# Tuning a nanobody against a cysteine methyltransferase

The target is a cysteine methyltransferase from an Acidobacteriota bacterium.

Target sequence: MDSAIIRNEIYRIVRKIPRGSVLSYGDIGRIVGTGPRQVAAAMRACPAGLPWHRVVGAGGTIRTPGEYAWIQRERLIAEGIRFRGRGFSYDLYRWKTGKYPH

Starting nanobody, numbered sequentially along the chain: QVQLVESGGGLVQAGDSLRLSCAASGLTFSRYSMGWFRQAPGREREFVASIRTNGETYYGTDSVKGRFAISRDNAKNTMYLQMNSLKPEDTAVYYCAAYKPPYSESDLIYWGQGTQVTVSS

Predicted starting complex, target first:
């Protein structure tokens, strides 16, 4: 599959993640038919304006480096996600995409 | 114009303590999350600690959490980093940063000029 097609599908899903919800790199990968590392690579090249901060590591972890980890944490807290130490309960905030077929 | 000015850096011995200060002007300090970053030569800038408007703190690594303490004094528009049990690997330029949590189209972080901390063995 063309990497640009996969990348565009990843961005289409990310754009739709609602405020206060998240998806993991692994869950996005399962939706588009790729692995979490390929999703992470696409997110490193993420276009401006996408809610990149709503894409998280397995189990509700922040995987972004440096100041982006700080920004991501702050944005998620502002959207109502409650952190416990370095992470949060992924299942509590995971977007249930099967409910929105469009 | 927003300015963040770090002070309190210097040359110390391993095991010593040091307190960094960051004086802020040109912003409503109480509305900003504040943070410390550091950069050693040839390395990428790394997150050290942050303190939110409500006083919640967060530390970048467990080794820093046990030795460093971040605080803020909103009346003085100043943030602090108390650094205890300093090690040579703590040698870096330490930067103050300010970030107002979001709903902006851009994530604007204001940066200070940095203060050098050198820990000799």
């Amino acid at each position: 599959m063309d990497s640009a097609i996969i990348r565009n599908e990843i961005y289409r899903i990310v754009r739709k993640i609602p405020r206060g919800s998240v998806l993991s790199y692994g869950d996005i990968g399962r939706i588009v038919g790729t692995g979490p590392r390929q999703v992470a690579a696409a997110m490193r090249a993420c276009p401006a304006g996408l809610p990149w901060h709503r894409v998280v590591g397995a189990g509700g972890t922040i995987r972004t480096p440096g100041e982006y980890a700080w920004i991501q944490r702050e944005r998620l807290i502002a959207e109502g996600i409650r952190f416990r130490g370095r992470g949060f309960s992924y299942d509590l905030y995971r977007w249930k995409t099967g409910k929105y077929p469009h | 114009q927003v300015q963040l000015v770090e002070s309190g850096g210097g040359l110390v011995q391993a095991g010593d303590s040091l307190r960094l200060s960051c004086a802020a002007s040109g912003l409503t300090f109480s509305r900003y999350s504040m943070g410390w970053f550091r950069q050693a030569p040839g390395r990428e800038r790394e997150f050290v600690a942050s303190i939110r408007t409500n006083g919640e703190t967060y530390y970048g690594t467990d080794s820093v959490k046990g030795r460093f303490a971040i605080s803020r004094d909103n009346a003085k528009n100043t943030m602090y980093l108390q650094m205890n049990s300093l090690k040579p690997e703590d040698t870096a330029v330490y930067y103050c940063a300010a970030y107002k949590p979001p709903y902006s189209e851009s994530d604007l972080i204001y940066w200070g000029q940095g203060t050098q901390v050198t820990v000799s063995s």

Every structure and every effect on binding described here is a computer prediction rather than a measurement.

## Mutant 1: S50N

The binder's Ser50, in CDR2, rests against Trp70 on a target helix. What happens when it becomes asparagine, also polar but a little larger?

Result: The predicted effect is negative, and the starting design remains the running best. The mutant yields no reliable complex to inspect, though the amide may be too bulky beside the tryptophan ring.

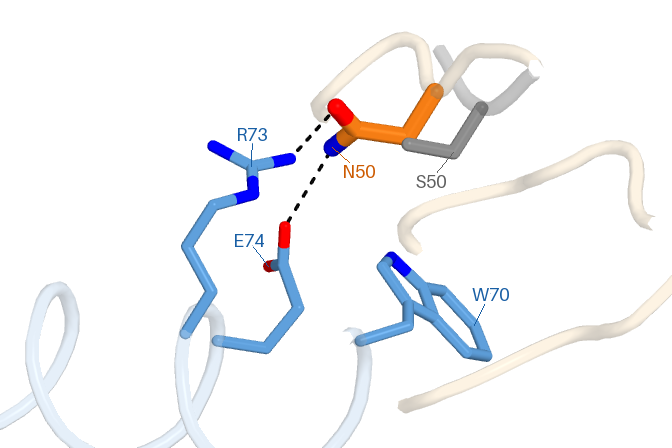
S50N beside target Trp70, Arg73 and Glu74, with the old side chain in gray, the new one in orange and target residues in blue. Only one of the repeated predictions is pictured each time, with dashes for its possible hydrogen bonds; the text goes by what most predictions agree on, which may be fewer bonds.

## Mutant 2: R52K and D107L

In CDR2, Arg52 forms a salt bridge with target Glu74 and touches Ile77. In CDR3, Asp107 pairs with target Arg75 and touches Ile71. How does the binder fare with one charge kept as lysine and the other replaced by leucine?

Result: The pair is computed to be strongly unfavorable and is dropped. The binder cannot be placed with confidence, and neither mutation can be blamed separately.

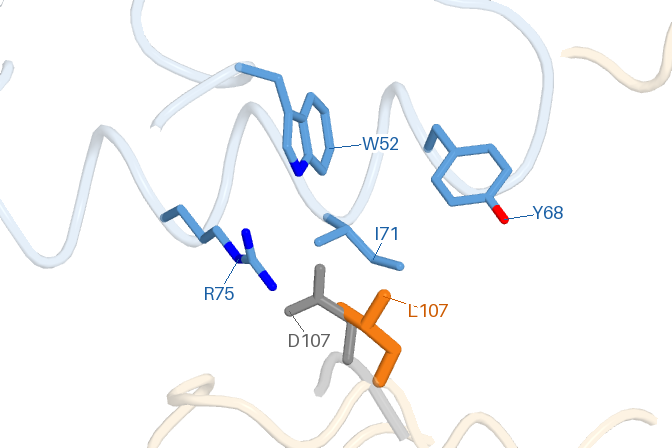
D107L among target Trp52, Tyr68, Ile71 and Arg75.

## Mutant 3: T53W, P102D and E105D

Thr53 in CDR2 and Glu105 in CDR3 have no lasting contact with the target, while CDR3's Pro102 leans on target Arg75. What do a tryptophan and two aspartates do here?

Result: This mutant comes out ahead in the prediction, and all three mutations are carried forward. Binder Trp53 and Asp102 find no steady partner, and Asp105 only grazes target Gly49. Elsewhere, binder Pro101 now lies against target Arg75, and binder Asp62 gains a salt bridge to target Arg86. The benefit may therefore be indirect, arising from how the loops settle.

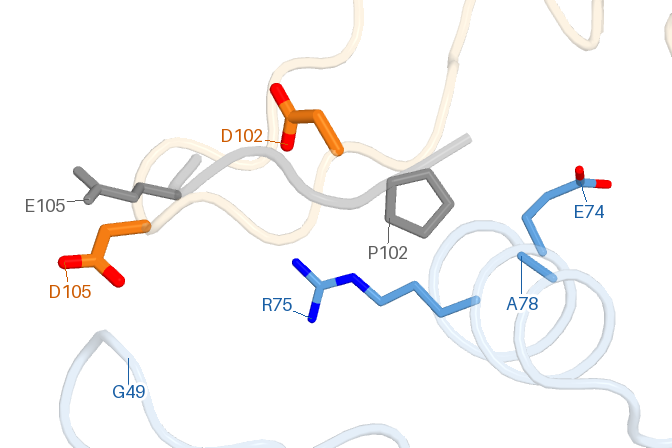
E105D and P102D with target Gly49, Glu74, Arg75 and Ala78.

## Mutant 4: R52Y

Binder Arg52 still pairs with target Glu74 and touches Ile77. How does a neutral aromatic ring compare?

Result: Tyrosine falls far behind in the prediction and is not kept. It hydrogen-bonds to target Arg73 and lies against Glu74 and Ile77. Binder Tyr103 also reaches target His53, but the salt bridge is gone and binder Pro101 loses target Glu74. Perhaps the rigid ring disturbs the fit of neighboring loops in spite of its own contacts.

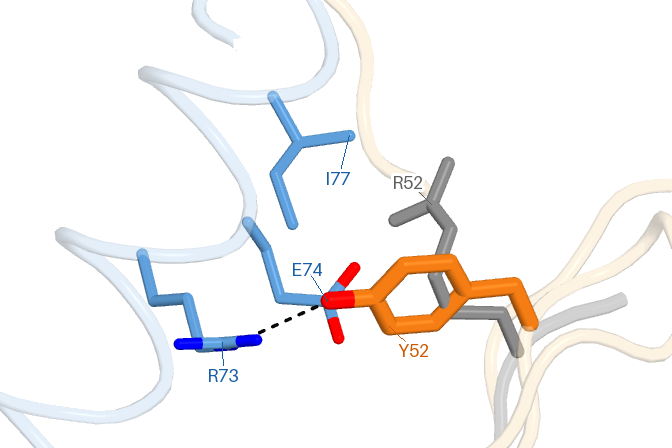
R52Y facing target Arg73, Glu74 and Ile77.

## Mutant 5: A97L

Ala97, at the base of CDR3, touches target Trp70. What follows if its methyl group grows into a leucine side chain?

Result: The predicted effect is strongly negative, so alanine stays. Leucine still meets Trp70, but binder Arg52 loses target Ile77 and binder Ile109 loses target Glu67. Losses in separate loops suggest that the added bulk wedges the surfaces apart.

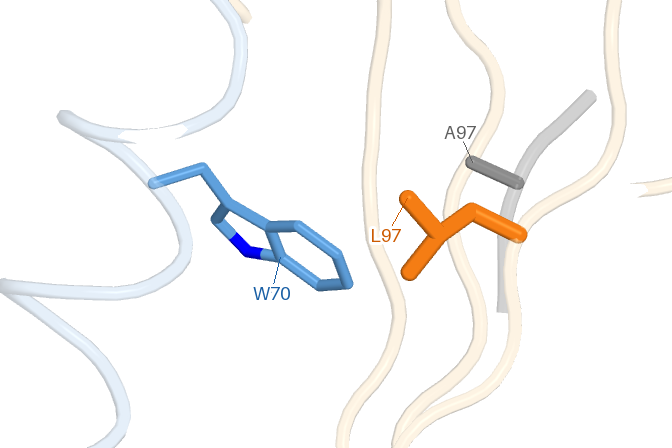
A97L next to target Trp70.

## Mutant 6: D107H

Binder Asp107 makes a salt bridge with target Arg75. What is the effect of a mostly uncharged histidine?

Result: The prediction is essentially unchanged, and the running best keeps aspartate. Histidine settles against target Ile71, while both this salt bridge and the one from binder Asp62 to target Arg86 disappear. Either the new packing compensates or these charge pairs contribute little, as is common near solvent.

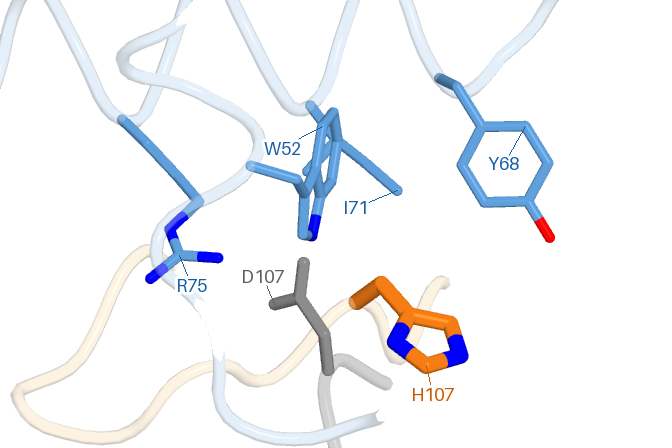
D107H with target Trp52, Tyr68, Ile71 and Arg75.

## Mutant 7: S50Y and R52F

Binder Ser50 touches and hydrogen-bonds to target Trp70, while binder Arg52 engages target Glu74 and Ile77. What if both CDR2 positions become aromatic?

Result: The combination is computed to be very unfavorable and is discarded. No dependable binding arrangement emerges. Crowding against the target helix is a plausible cause, in keeping with the earlier tyrosine at position 52.

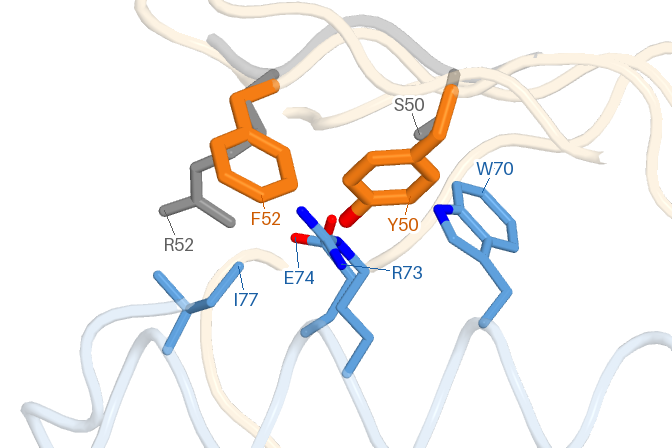
R52F and S50Y laid onto the earlier design's pose, near target Trp70, Arg73, Glu74 and Ile77.

## Mutant 8: Y99W

Tyr99 in CDR3 spans target Trp70, Ile71 and Glu74. How does the larger ring system of tryptophan fare?

Result: It comes out behind in the prediction, and tyrosine is retained. Binder Trp99 keeps target Ile71 and Glu74 and hydrogen-bonds to the latter, but leaves Trp70. The binder shifts, gaining backbone hydrogen bonds from its Lys100 and Asp102 to target Arg75, while its Ser50 no longer packs against Trp70. The new bonds apparently do not repay the looser fit around that ring.

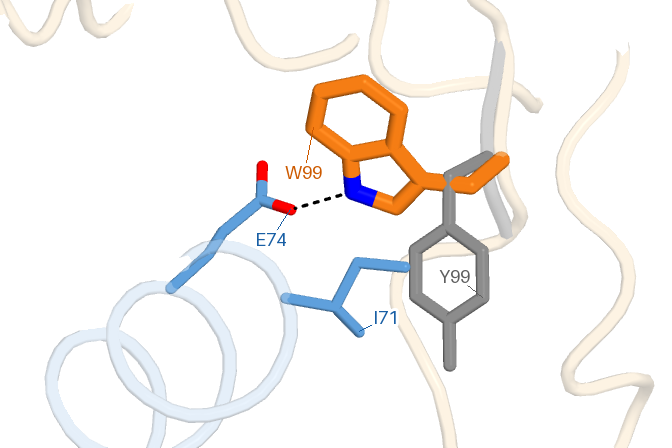
Y99W with target Ile71 and Glu74, the old binder laid onto the new pose.

## Mutant 9: S50N, S104D and I109L

Binder Ser50 hydrogen-bonds to target Trp70. In CDR3, Ser104 has no stable partner, and Ile109 covers target Glu67, Trp70 and Ile71. What do three modest substitutions add up to?

Result: Together they have a large negative predicted effect, and none is kept. Binder Asn50 touches Trp70 without the hydrogen bond, Leu109 only brushes it, and Asp104 stays unengaged. Binder Pro101 and Tyr103 also lose target Arg75 and Arg19, respectively. A poorer enclosure of Trp70 is the likely cost.

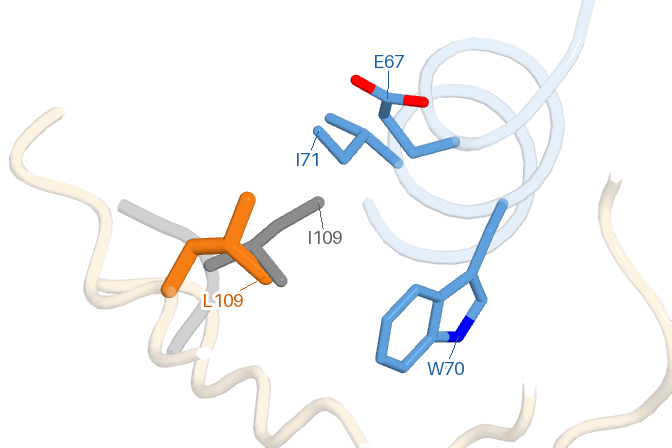
I109L beside target Glu67, Trp70 and Ile71.

## Mutant 10: Y103K and D105L

In CDR3, Tyr103 rests on target Arg19, and Asp105 skims target Gly49. What happens with lysine at the first position and leucine at the second?

Result: The pair is computed to be favorable and joins the running best. Lys103 makes no lasting contact, but Leu105 nestles against target Pro51 and His53. The backbones of binder Leu105 and Ser106 both hydrogen-bond to target Arg75, although binder Asp62 loses its salt bridge to target Arg86. Leucine probably suits these ring surfaces better than a carboxylate does, but its share cannot be separated from the lysine's.

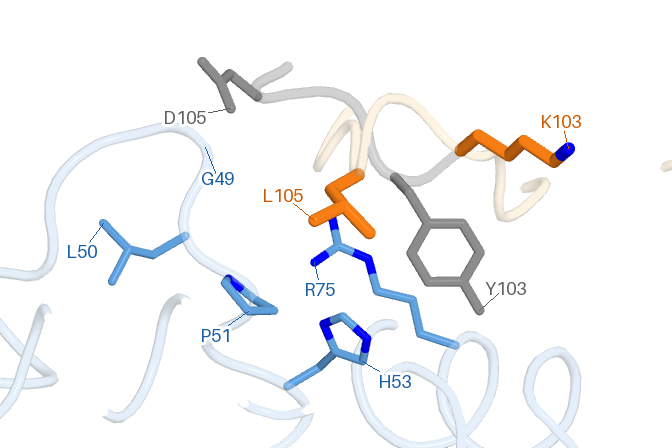
D105L and Y103K with target Gly49, Leu50, Pro51, His53 and Arg75, the old binder laid onto the new pose.

## Mutant 11: Y99H and S106Y

Binder Tyr99 contacts target Trp70, Ile71 and Glu74 and now hydrogen-bonds to Arg75, as does the backbone of binder Ser106. What comes of a smaller ring at 99 and a new ring at 106?

Result: The mutant lands far behind in the prediction and is set aside. His99 retains only target Trp70 and Ile71. Tyr106 reaches target Ala48 and Gly49, but both hydrogen bonds to Arg75 vanish, and binder Leu105 slips off target His53. The loop seems to trade central contacts for less useful peripheral ones.

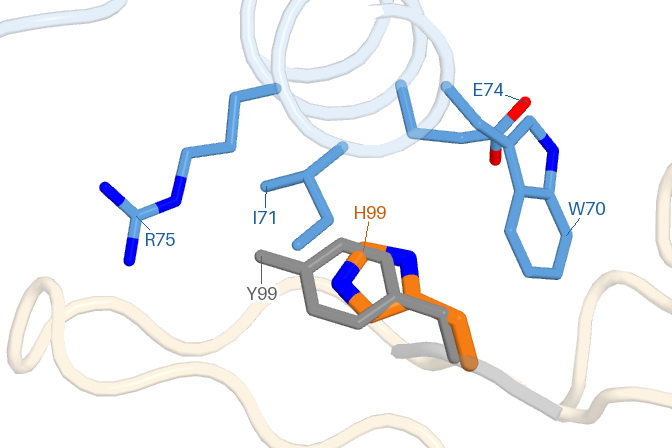
Y99H against target Trp70, Ile71, Glu74 and Arg75.

## Mutant 12: R52N

Binder Arg52 holds its salt bridge to target Glu74 and its contact with Ile77. How does a short, neutral asparagine compare?

Result: The predicted effect is positive, making this the running best. Asn52 itself hardly reaches either residue. However, binder Trp53 now lies on target Ile77 and Ala78, and binder Tyr99 adds packing against target Arg75. The shorter side chain probably makes room for its neighbor to cover a hydrophobic patch, which outweighs the salt bridge. Tyrosine at 52 also gave up the charge but remained bulky.

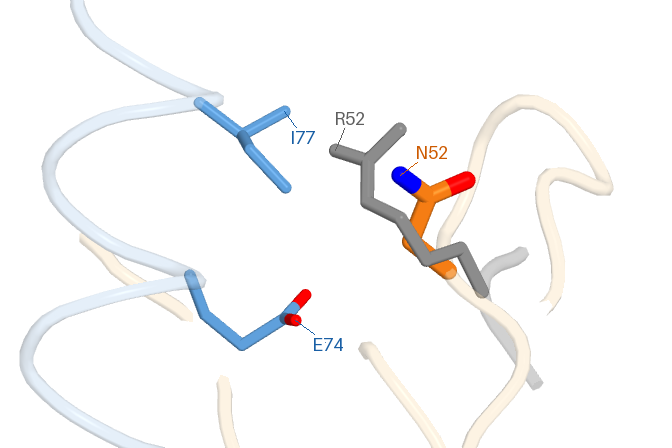
R52N near target Glu74 and Ile77.

## Mutant 13: S33R and Y99R

Ser33 in CDR1 hydrogen-bonds to target Glu74, which binder Tyr99 also touches along with target Trp70, Ile71 and Arg75. What do two arginines do near this glutamate?

Result: They are computed to be highly unfavorable and are rejected. With no trustworthy complex, the reason is conjecture: the long side chains may not fit, and target Arg73 and Arg75 may repel them.

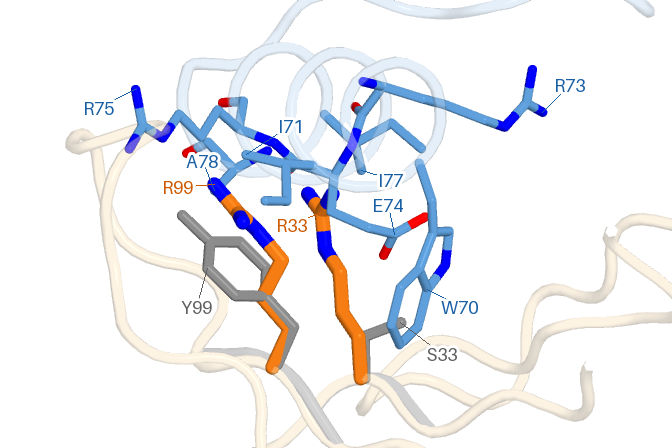
Y99R and S33R laid onto the earlier design's pose, with target residues including Trp70, Arg73, Glu74 and Arg75.

## Mutant 14: S33Y and L105F

Binder Ser33 bonds to target Glu74, and binder Leu105 sits on target Pro51 and His53 with its backbone bonded to Arg75. What if both become aromatic?

Result: The prediction puts this mutant far behind, leaving the running best as it is. Phe105 keeps the leucine's contacts and adds packing against target Gly49, Leu50 and Arg75. Tyr33 touches Glu74 without a hydrogen bond, binder Trp53 loses target Ile77 and Ala78, and binder Pro101 loses Glu74. Disruption along the helix may outweigh the wider contact at 105, though neither mutation is tested alone.

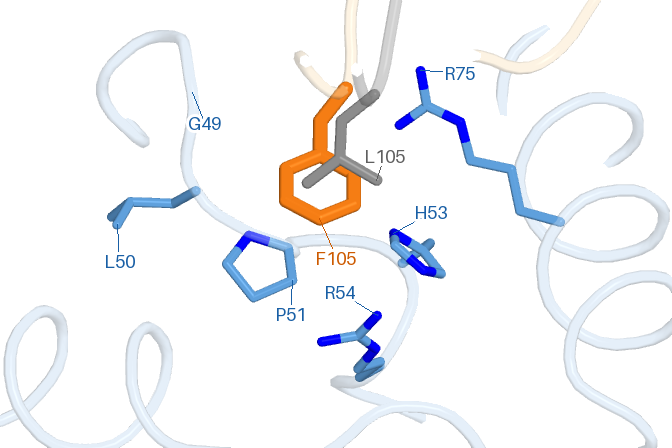
L105F among target Gly49, Leu50, Pro51, His53, Arg54 and Arg75.

## Mutant 15: E56D

Glu56 in CDR2 makes only glancing contact with target Ile77. What does shortening it by one carbon do?

Result: The computed effect is about neutral, and glutamate stays. Asp56 has no persistent contact, while binder Tyr58 gains a hydrogen bond to target Arg86. This fits a position at the rim, where the length of an acidic side chain matters little.

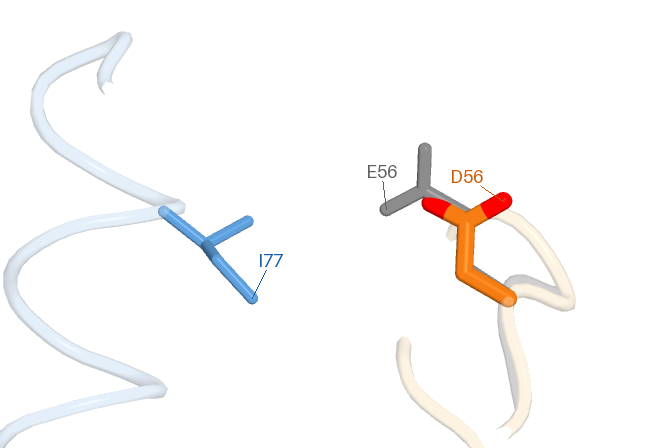
E56D near target Ile77.

## Mutant 16: G35Q, N52T and Y99N

Gly35 in CDR1 just reaches target Trp70, and binder Asn52 grazes target Glu74 and Ile77. Binder Tyr99 lies across target Trp70, Ile71, Glu74 and Arg75. How do glutamine, threonine and asparagine serve in their places?

Result: The predicted effect is sharply negative, and all three are dropped. No convincing placement is found. Glutamine may crowd Trp70 and asparagine may leave a gap where the tyrosine was, but the individual effects are unknown.

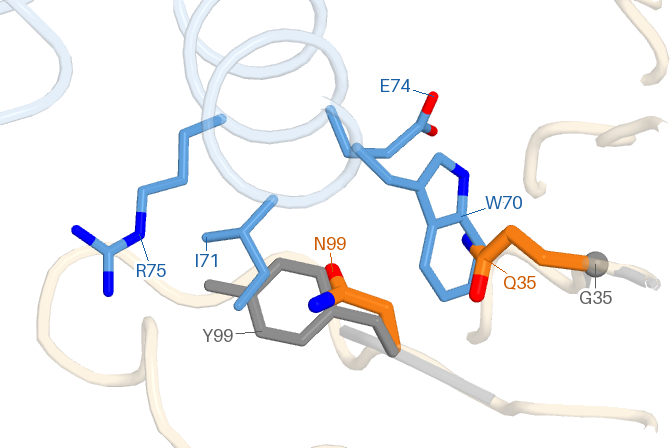
Y99N and G35Q laid onto the earlier design's pose, with target Trp70, Ile71, Glu74 and Arg75.

## Mutant 17: W53E, D102P and L105E

Binder Trp53 covers target Ile77 and Ala78, binder Leu105 covers target Pro51 and His53, and binder Asp102 has no regular partner. What happens when the two hydrophobic residues become glutamates and proline returns at 102?

Result: The set is computed to be strongly unfavorable and is not adopted. Glu53 and Pro102 make no steady contact, and Glu105 merely brushes target Arg75. Binder Tyr99 and Pro101 lose their hold on that arginine too. Carboxylates are costly to remove from water, so they probably make poor covers for these patches.

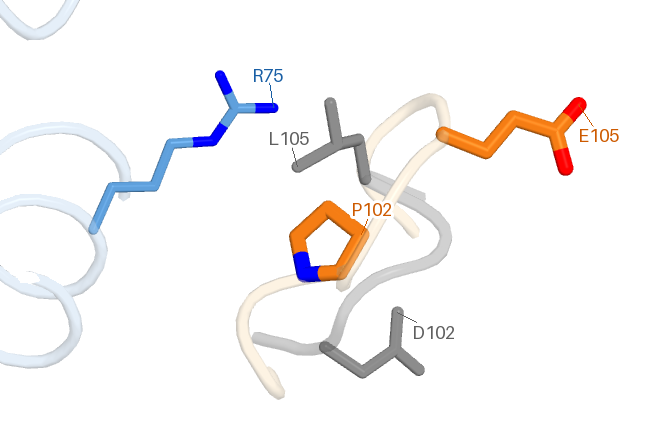
L105E and D102P with target Arg75, the old binder laid onto the new pose.

## Mutant 18: P101L

Pro101 in CDR3 fits against target Glu74, Arg75 and Ala78. How does leucine, larger and more flexible, perform?

Result: It trails far behind in the prediction, so proline remains. Leu101 touches only Arg75. Binder Leu105 and Asp107 gain some packing, but binder Ser33, Trp53 and Tyr99 lose theirs against target Glu74, Ile77 and Arg75, respectively. Proline's compact ring likely both fits the helix surface and holds the loop in shape.

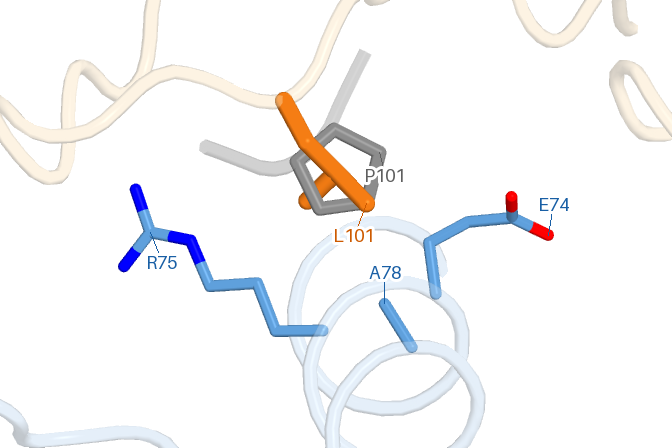
P101L beside target Glu74, Arg75 and Ala78.

## Mutant 19: S106N, D107M and I109L

Target Arg75 is held by the backbone of binder Ser106 and the charge of binder Asp107, which also touches target Tyr68. Binder Ile109 meets target Glu67, Trp70 and Ile71. What is the effect of changing all three?

Result: The predicted effect is large and negative, and the running best stands. Asn106 preserves the backbone bond, Met107 exchanges the salt bridge for packing across target Trp52, Tyr68 and Ile71, and Leu109 loses Ile71. Binder Trp53 and Leu105 also come off target Ile77 and His53. Since histidine at 107 was tolerated earlier, altered packing seems a likelier cause than lost charge alone.

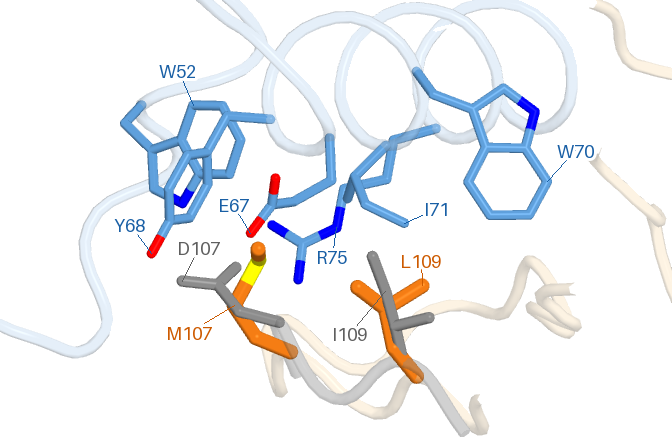
D107M and I109L with target Trp52, Glu67, Tyr68, Trp70, Ile71 and Arg75.

## The final design

The overall best is mutant 12, which carries R52N, T53W, P102D, Y103K and E105L relative to the start. It comes out far ahead of the starting nanobody in the prediction, with a confidently modelled interface.

Final sequence: QVQLVESGGGLVQAGDSLRLSCAASGLTFSRYSMGWFRQAPGREREFVASINWNGETYYGTDSVKGRFAISRDNAKNTMYLQMNSLKPEDTAVYYCAAYKPDKSLSDLIYWGQGTQVTVSS

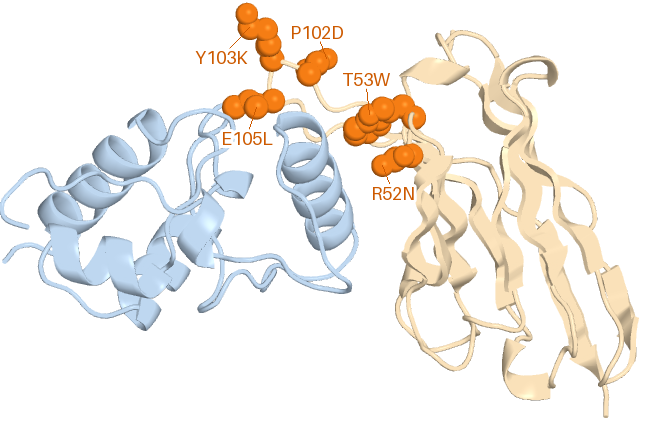
The whole final complex, with the target in pale blue, the binder in pale orange and side chains that differ from the start as orange spheres.

## What this target wants from a binder

The predictions favor a close-fitting pocket around target Trp70, formed by binder Phe37, Phe47, Ser50, Ala97, Tyr99 and Ile109. Positions 50 and 97 do best small. Every mutant replacing Tyr99 or Ile109 falls behind, although only Y99W is tested alone.

Target Glu74 and Arg75 are best served by well-placed hydrogen bonds: binder Ser33 to the glutamate, and binder Tyr99 and the backbone at 105 and 106 to the arginine, with Pro101 packed against both. Salt bridges appear more negotiable.

At the edges, the predictions favor hydrophobic cover, with binder Trp53 on target Ile77 and Ala78, helped by a short asparagine at 52, and binder Leu105 on target Pro51 and His53. They argue against aromatic bulk at binder position 52 and, on the evidence of combined mutations, against large residues at 33 and glutamates at 53 and 105. Above all, they disfavor gaining contacts at one position while pulling its neighbors off the target.